Side-chain swaps in a minibinder against a Chitinophaga helix-turn-helix protein

The target was a Cro/C1-type helix-turn-helix DNA-binding protein from Chitinophaga. Its site was a mostly helical surface, with a hydrophobic strip bordered by charged and polar residues.

Target sequence: MDILIFIGNFKLQIATMADKLKLNRIKVVLAEKEIEQKVLAGMVKRDYNTINRICNNTSQPTLKLLYQIALALDVSVCDLLVDSKTVRLNVDGSFSK

Starting binder, 82 residues in three helices: SVARLERKILRLMERAIDRFADEVSGDDIARFFTRFVDRAAERVGGSGSKRALLEVLLEHFDAAMEKLERLARRARRARRNQ

Modelled complex:
């Protein structure tokens, strides 16, 4: 078997495992609207690092902040969330797809 | 077997991803492990086998985990300094 194909499939599995950690789509929506994270932070009056962590899914916004972001971006709150029907709650309390 | 070794390494990577998920973005962890795999591929060369690649990954996995932990600590410090 071609080792290059094996390496490619291995990398795909790594990306899939890492992607199961995402619960919000704020970074995606910002990219679609061509809005910088810094600009969003100003709009919702939060510091840049708070917005950056949320966009990277290393932390999640409170429900109130999520609504503020949705209003600032002129989208539905639902557009900012990963569809819960595509996510699983593992026995240990973690999430996966 | 090659399949067993592959599964072992993937489970180790999955545990690492879960361990650092709150501190490092999934994209950054995926890039980290992608680079780790690329370095192993360079060591085995173009004529390398699946087994040789997986053995190099396992051999260097502890060192990779130490690097990932340092990455996570830097991310924490950067957030505290803001």
């Amino acid at each position: 078997m071609d080792i290059l194909i094996f390496i490619g499939n291995f990398k795909l599995q790594i990306a899939t495992m890492a992607d199961k950690l995402k619960l919000n789509r704020i970074k995606v929506v910002l990219a679609e609207k061509e809005i910088e994270q810094k600009v969003l932070a100003g709009m919702v009056k939060r510091d840049y690092n708070t917005i950056n962590r949320i966009c990277n899914n290393t932390s999640q916004p409170t429900l109130k902040l999520l609504y503020q972001i949705a209003l600032a971006l002129d989208v539905s709150v639902c557009d900012l969330l990963v569809d819960s029907k595509t996510v699983r709650l593992n026995v240990d309390g973690s999430f996966s797809k | 077997s090659v399949a067993r070794l592959e599964r072992k390494i993937l489970r180790l990577m999955e545990r690492a991803i879960d361990r650092f998920a709150d501190e490092v973005s999934g994209d950054d962890i995926a890039r980290f492990f992608t680079r780790f795999v690329d370095r192993a591929a360079e060591r085995v060369g173009g004529s390398g086998s699946k087994r040789a690649l997986l053995e190099v990954l396992l051999e260097h996995f502890d060192a990779a985990m130490e690097k990932l932990e340092r990455l996570a600590r830097r991310a924490r410090r950067a957030r505290r300094n803001q």

All structures and binding effects described here were computed, not measured. Each candidate was made from the best design so far, called the working design, and compared with it.

The G26F, G48A candidate's predicted affinity was maintained. In helix 2, binder G26 had only grazed target A18, whereas phenylalanine lay against target A18, L21, K22, N57 and F95. Loop position 48 remained at the fringe of target I3. The broader contact brought no net benefit, and neither swap was kept.

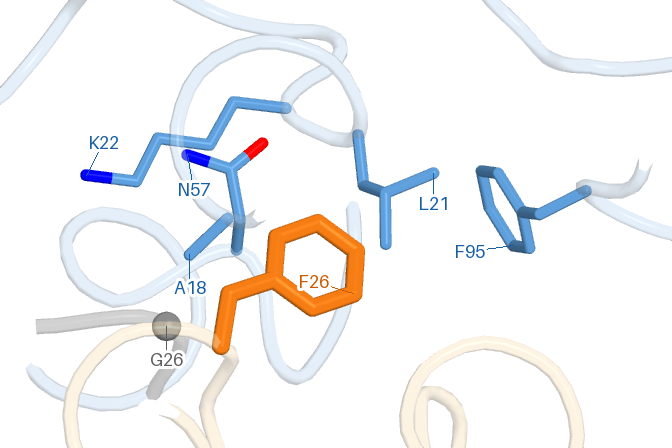
G26F beside target A18, L21, K22, N57 and F95, with the old side chain gray, the new one orange and target residues blue. Throughout, dashed lines are the polar contacts of just the one model drawn; some don't hold up in repeat predictions, and the text doesn't count them.

Set against the working design, A30L was indistinguishable in modelled binding. Leucine turned glancing contacts from helix 2 into packing on target I14 and A15, but binder I17 lost target A18, possibly an even trade. Alanine stayed.

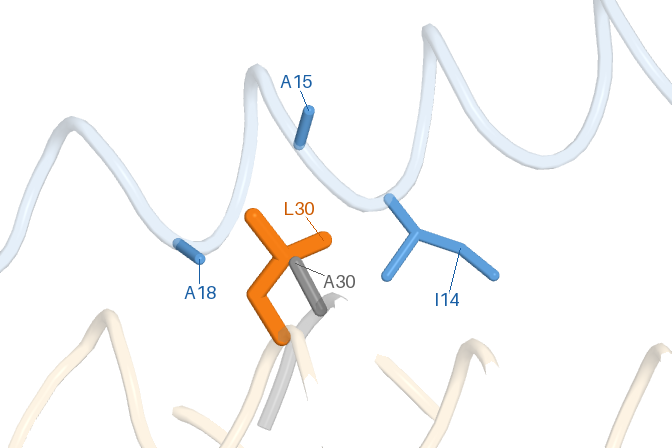
A30L with target I14, A15 and A18.

With A41V, the binder was predicted to grip about the same. Valine in helix 2 settled against target I7, which alanine had hardly reached, and the pose shifted. Extra packing here seemed to count for little, and the swap was dropped.

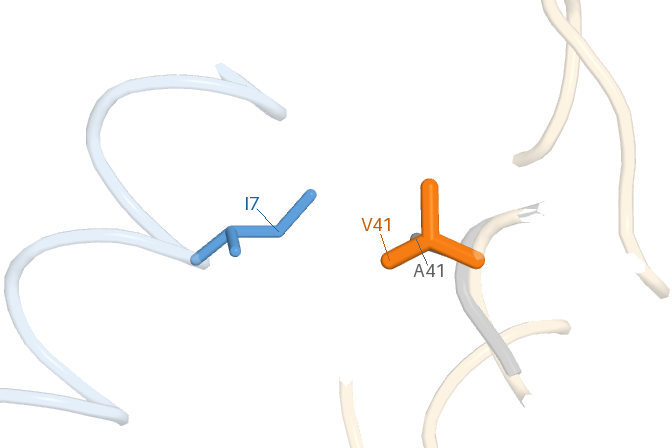
A41V near target I7, with the old binder laid onto the new pose.

Checked in silico, E23D with L53E looked like a large downgrade. Binder L53 in helix 3 had rested on target F6 and I7, while loop residue E23 only brushed target T58. The candidate could not be placed reliably. A carboxylate facing hydrophobic residues was the likelier cause, though the swaps were not separated. Both were discarded.

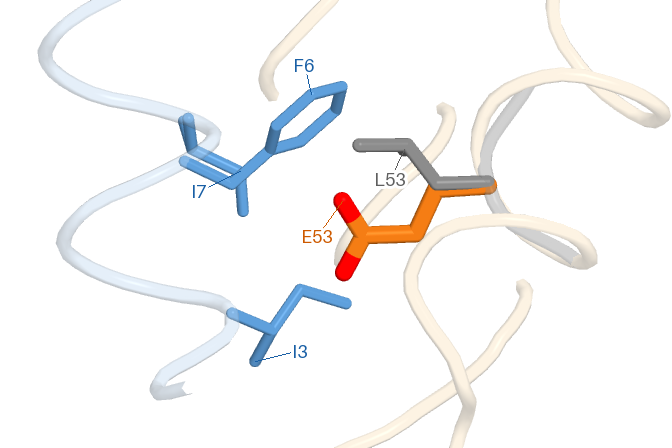
L53E near target I3, F6 and I7, with the variant laid onto the earlier pose.

For A30F with L53Y, the predicted outcome was a loss of affinity. Binder A30 had sat near target I14, A15 and A18, and binder L53 against target F6 and I7. Two larger rings may have crowded the strip, but no dependable pose emerged to show it. Neither was retained.

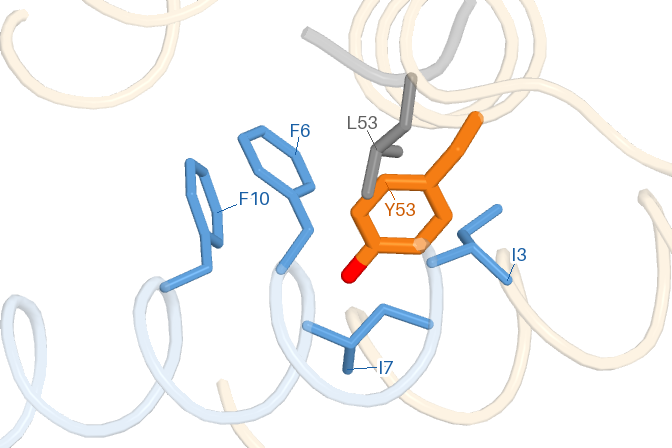
L53Y with target I3, F6, I7 and F10.

The T34M candidate was expected to gain affinity. Threonine in helix 2 had packed against target K11, and methionine kept that contact while reaching target A15. Its longer, flexible, nonpolar chain probably suited the lysine's hydrocarbon stem and the alanine's methyl group. This became the working design.

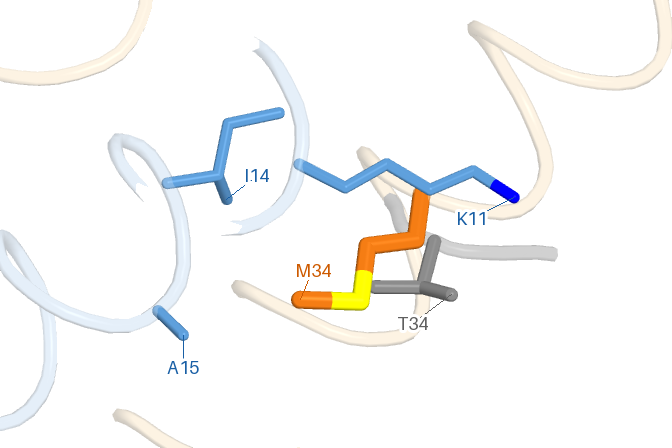
T34M with target K11, I14 and A15.

The V24N, K50Y candidate's computed affinity decreased. Binder K50 in helix 3 had touched target I3 and F6, but tyrosine held only F6, and loop position 24 lost its faint contact with target T58. The pose moved, and binder E6 lost its packing on target F6 and hydrogen bond to target Q13. These losses may explain the decline, and both swaps were dropped.

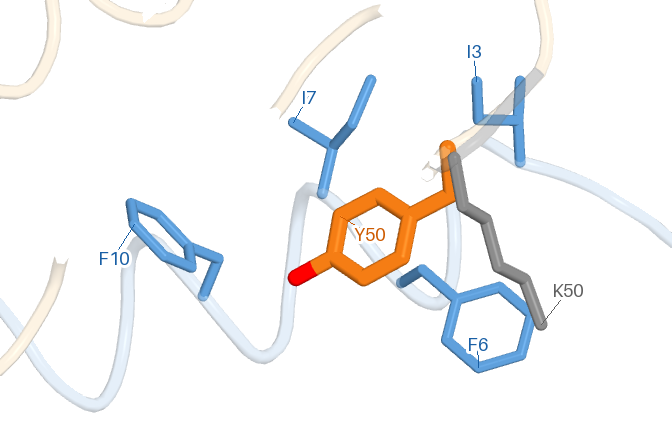
K50Y near target I3, F6, I7 and F10, with the old binder laid onto the new pose.

Compared with the working design, V37Y was far inferior in predicted binding. Binder V37 in helix 2 had been one of several side chains around target F10. The tyrosine candidate had no trustworthy pose, suggesting that a large ring with a polar tip did not fit there. Valine stayed.

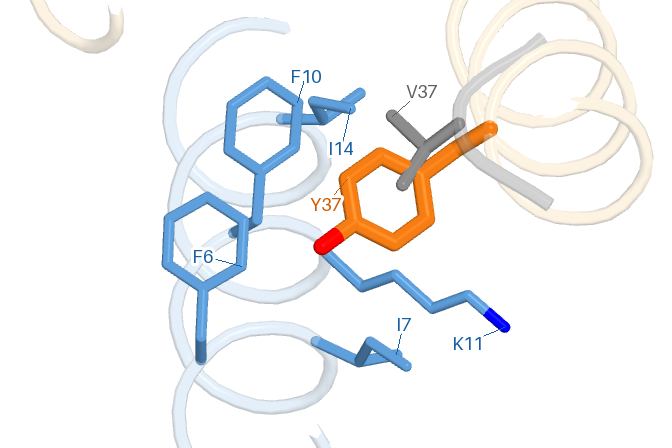
V37Y among target F6, I7, F10, K11 and I14.

With E6H and M34P, the binder was modelled to grip worse. Histidine in helix 1 preserved the glutamate's contacts with target F6, F10 and Q13, while proline kept target K11 and exchanged A15 for I14. The pose shifted, and binder I9, I17 and S25 each lost a contact. Proline cannot donate a backbone hydrogen bond and may have distorted helix 2, although it was not tested alone. The pair was set aside.

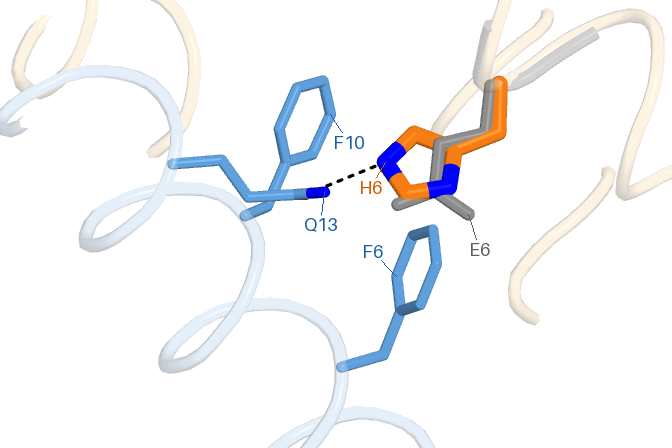
E6H near target F6, F10 and Q13, with the old binder laid onto the new pose.

In silico, E14Y looked like a wash. Binder E14 in helix 1 had packed against target M17 and formed a salt bridge with target R88. Tyrosine kept M17, reached target L21, F95, S96 and K97, and hydrogen-bonded to the S96 backbone. These gains perhaps just repaid the lost salt bridge, and glutamate stayed.

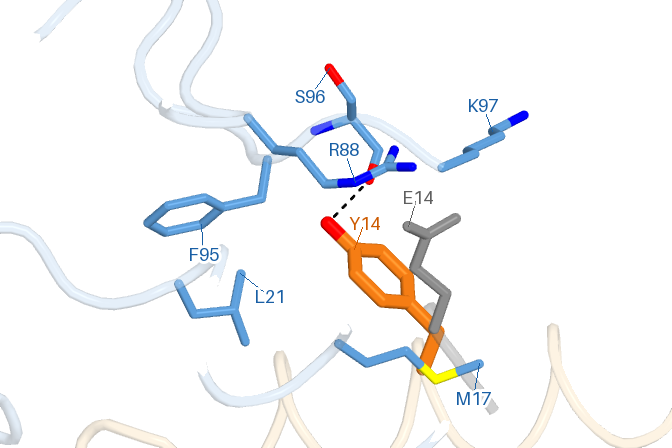
E14Y with target M17, L21, R88, F95, S96 and K97.

The prediction for L10E with I17K was a large loss of affinity. In helix 1, binder L10 had covered target F10, Q13 and M17, and binder I17 had covered target M17 and L21. No convincing complex emerged, plausibly because burying charges on that surface would strip them of water without compensation. Neither swap was kept.

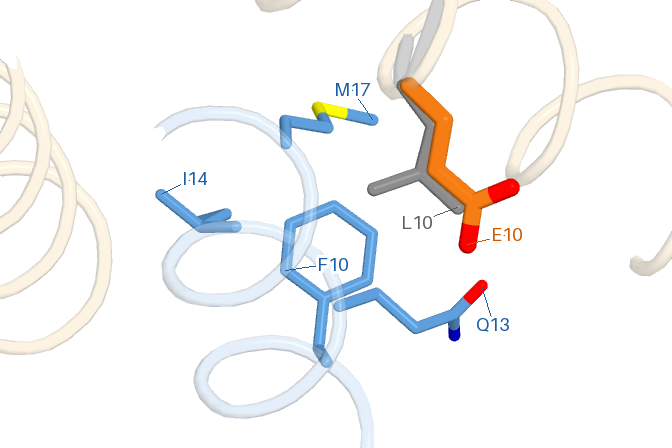
L10E near target F10, Q13, I14 and M17, with the variant laid onto the earlier pose.

The R79H candidate was predicted to gain affinity. Binder R79 in helix 3 had lain against target R53, bringing two positive charges together. Histidine, usually neutral, kept the packing and presumably relieved the repulsion. It joined T34M in the working design.

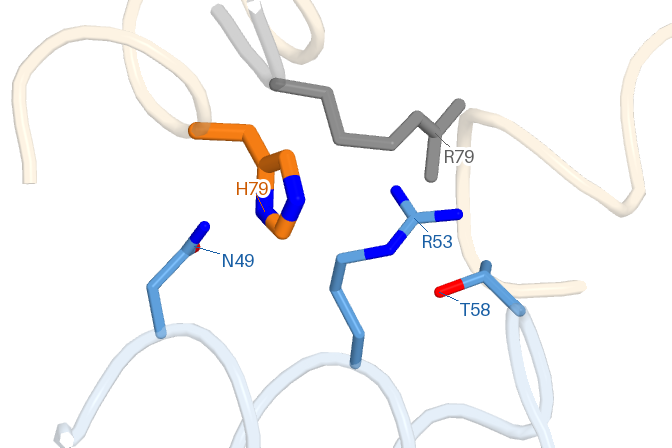
R79H with target N49, R53 and T58.

The L10E, E14H candidate's modelled affinity fell. Both binder positions still touched target M17, but position 10 lost target F10 and Q13, and position 14 lost its salt bridge to target R88, as did binder D18. Poorer hydrophobic cover and lost charge pairing could each have contributed. The working design was unchanged.

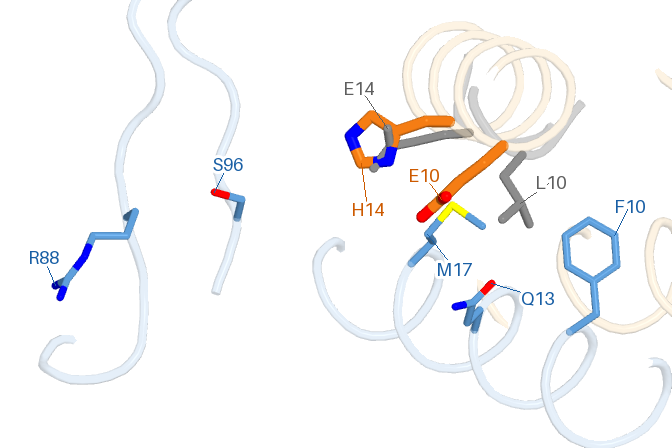
L10E and E14H with target F10, Q13, M17, R88 and S96.

Set against the working design, I17M with D22S was superior in computed binding. The binder's new M17 kept the isoleucine's contacts with target M17 and L21 and added target I14 and A18. Loop position 22 gave up a backbone hydrogen bond to target R53, while binder D18 gained a hydrogen bond to the backbone of target S96. Wider nonpolar packing was a plausible reason, but neither swap was isolated. Both were carried forward.

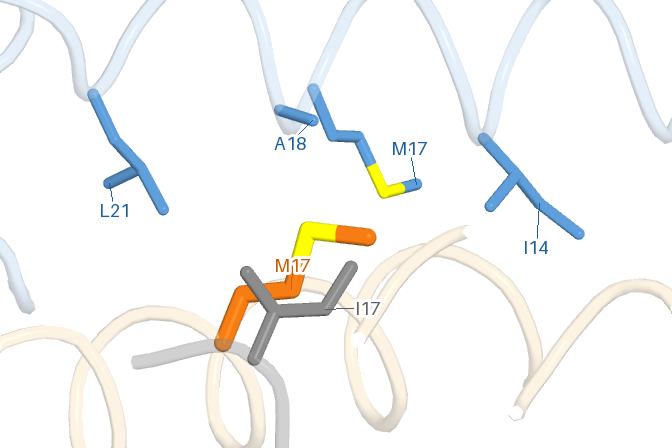
Binder I17M with target I14, M17, A18 and L21.

With G26S and V37I, the binder was predicted to grip better. Where glycine had only skimmed target A18 and L21, serine packed against both and hydrogen-bonded to the A18 backbone. Isoleucine kept target F10 and added target K11. These small enlargements of helix 2 apparently outweighed losses elsewhere, including the recent bond to target S96. Both entered the working design.

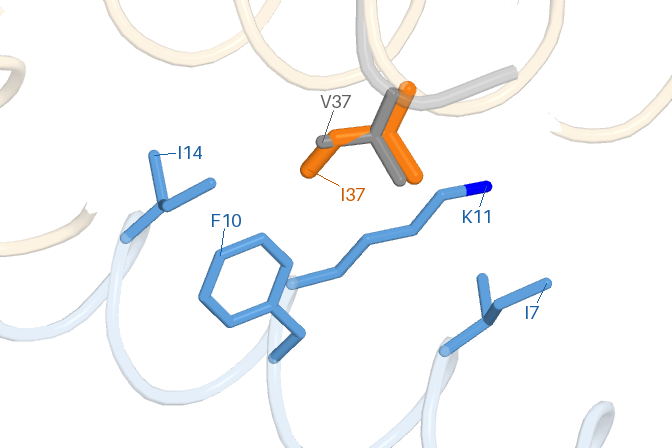
V37I with target I7, F10, K11 and I14.

Checked computationally, S26G with A41L looked like a downgrade. Glycine surrendered the hydrogen bond and packing at target A18, along with packing on target L21. Leucine reached target I7, but binder L54 lost target F10. This fitted a useful role for binder S26, although the leucine could also have been responsible. Neither swap was adopted.

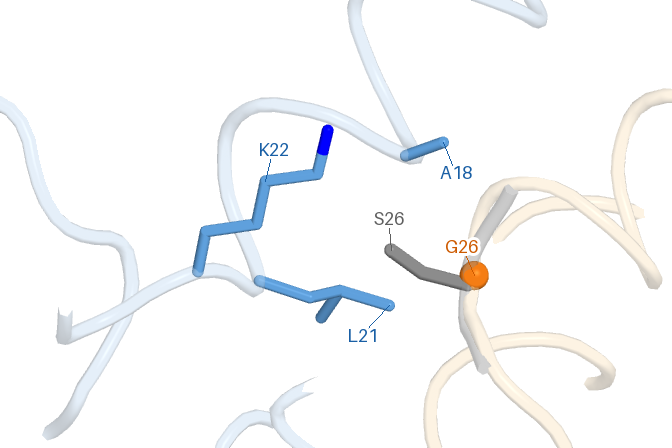
S26G with target A18, L21 and K22.

For S25A with M34W, the prediction was essentially no change in affinity. Loop position 25 still rested on target N56. Tryptophan packed against target K11, hydrogen-bonded to its backbone and traded target A15 for I14, while binder S26 lost target L21. Position 34 seemed to tolerate bulk, but the pair was not kept.

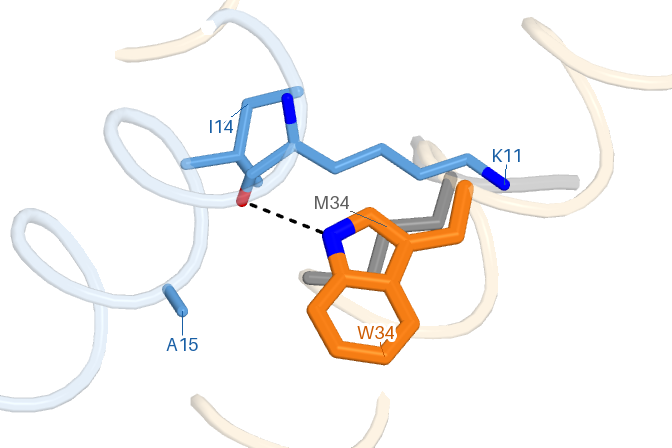
M34W with target K11, I14 and A15.

The F33A, H79Y candidate was expected to lose a great deal of affinity. Binder F33 in helix 2 had packed against target I14, which alanine scarcely reached. Tyrosine lost the histidine's hydrogen bond to target R53 but formed others with target N49, N52 and N56. Removing the phenyl ring may have left a cavity that these could not offset, though the effects were not separated. Both swaps were rejected.

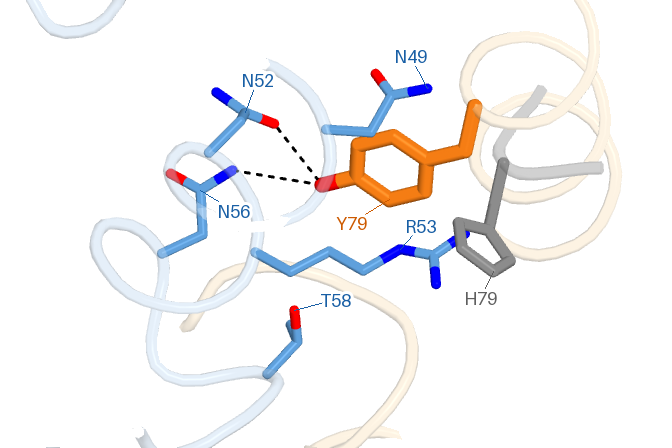
H79Y with target N49, N52, R53, N56 and T58.

The best design overall carried I17M, D22S, G26S, T34M, V37I and R79H, and its predicted binding was far better than the starting binder's, with a confidently modelled interface.

Final sequence: SVARLERKILRLMERAMDRFASEVSSDDIARFFMRFIDRAAERVGGSGSKRALLEVLLEHFDAAMEKLERLARRARRAHRNQ

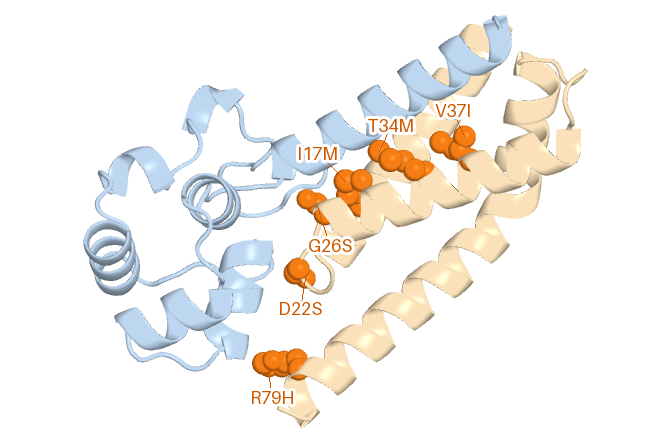
The final complex, with the target pale blue, the binder pale orange and side chains that differ from the start as orange spheres.

The predictions favored a binder that covered the target's hydrophobic strip with closely fitting nonpolar side chains. Binder I9, L10, I37, L54 and L57 surrounded target F10, binder L53 covered target F6 and I7, and binder M13 and F33 met target I14. Flexible methionines suited binder position 17, over target M17, A18 and L21, and position 34, over target K11 and A15. At the rim, the favored design had a small hydrogen-bond donor at binder position 26, histidine at 79 opposite target R53, and acidic residues facing target K11, K22 and R88.

The predictions disfavored tyrosine at binder position 37 and a positive charge beside target R53. On the weaker evidence of paired swaps, they also argued against charges at binder positions 10, 17 and 53, proline within helix 2, and shrinking F33. Simply adding contact through larger side chains at binder positions 14, 26, 30 or 41 was not enough to improve predicted binding.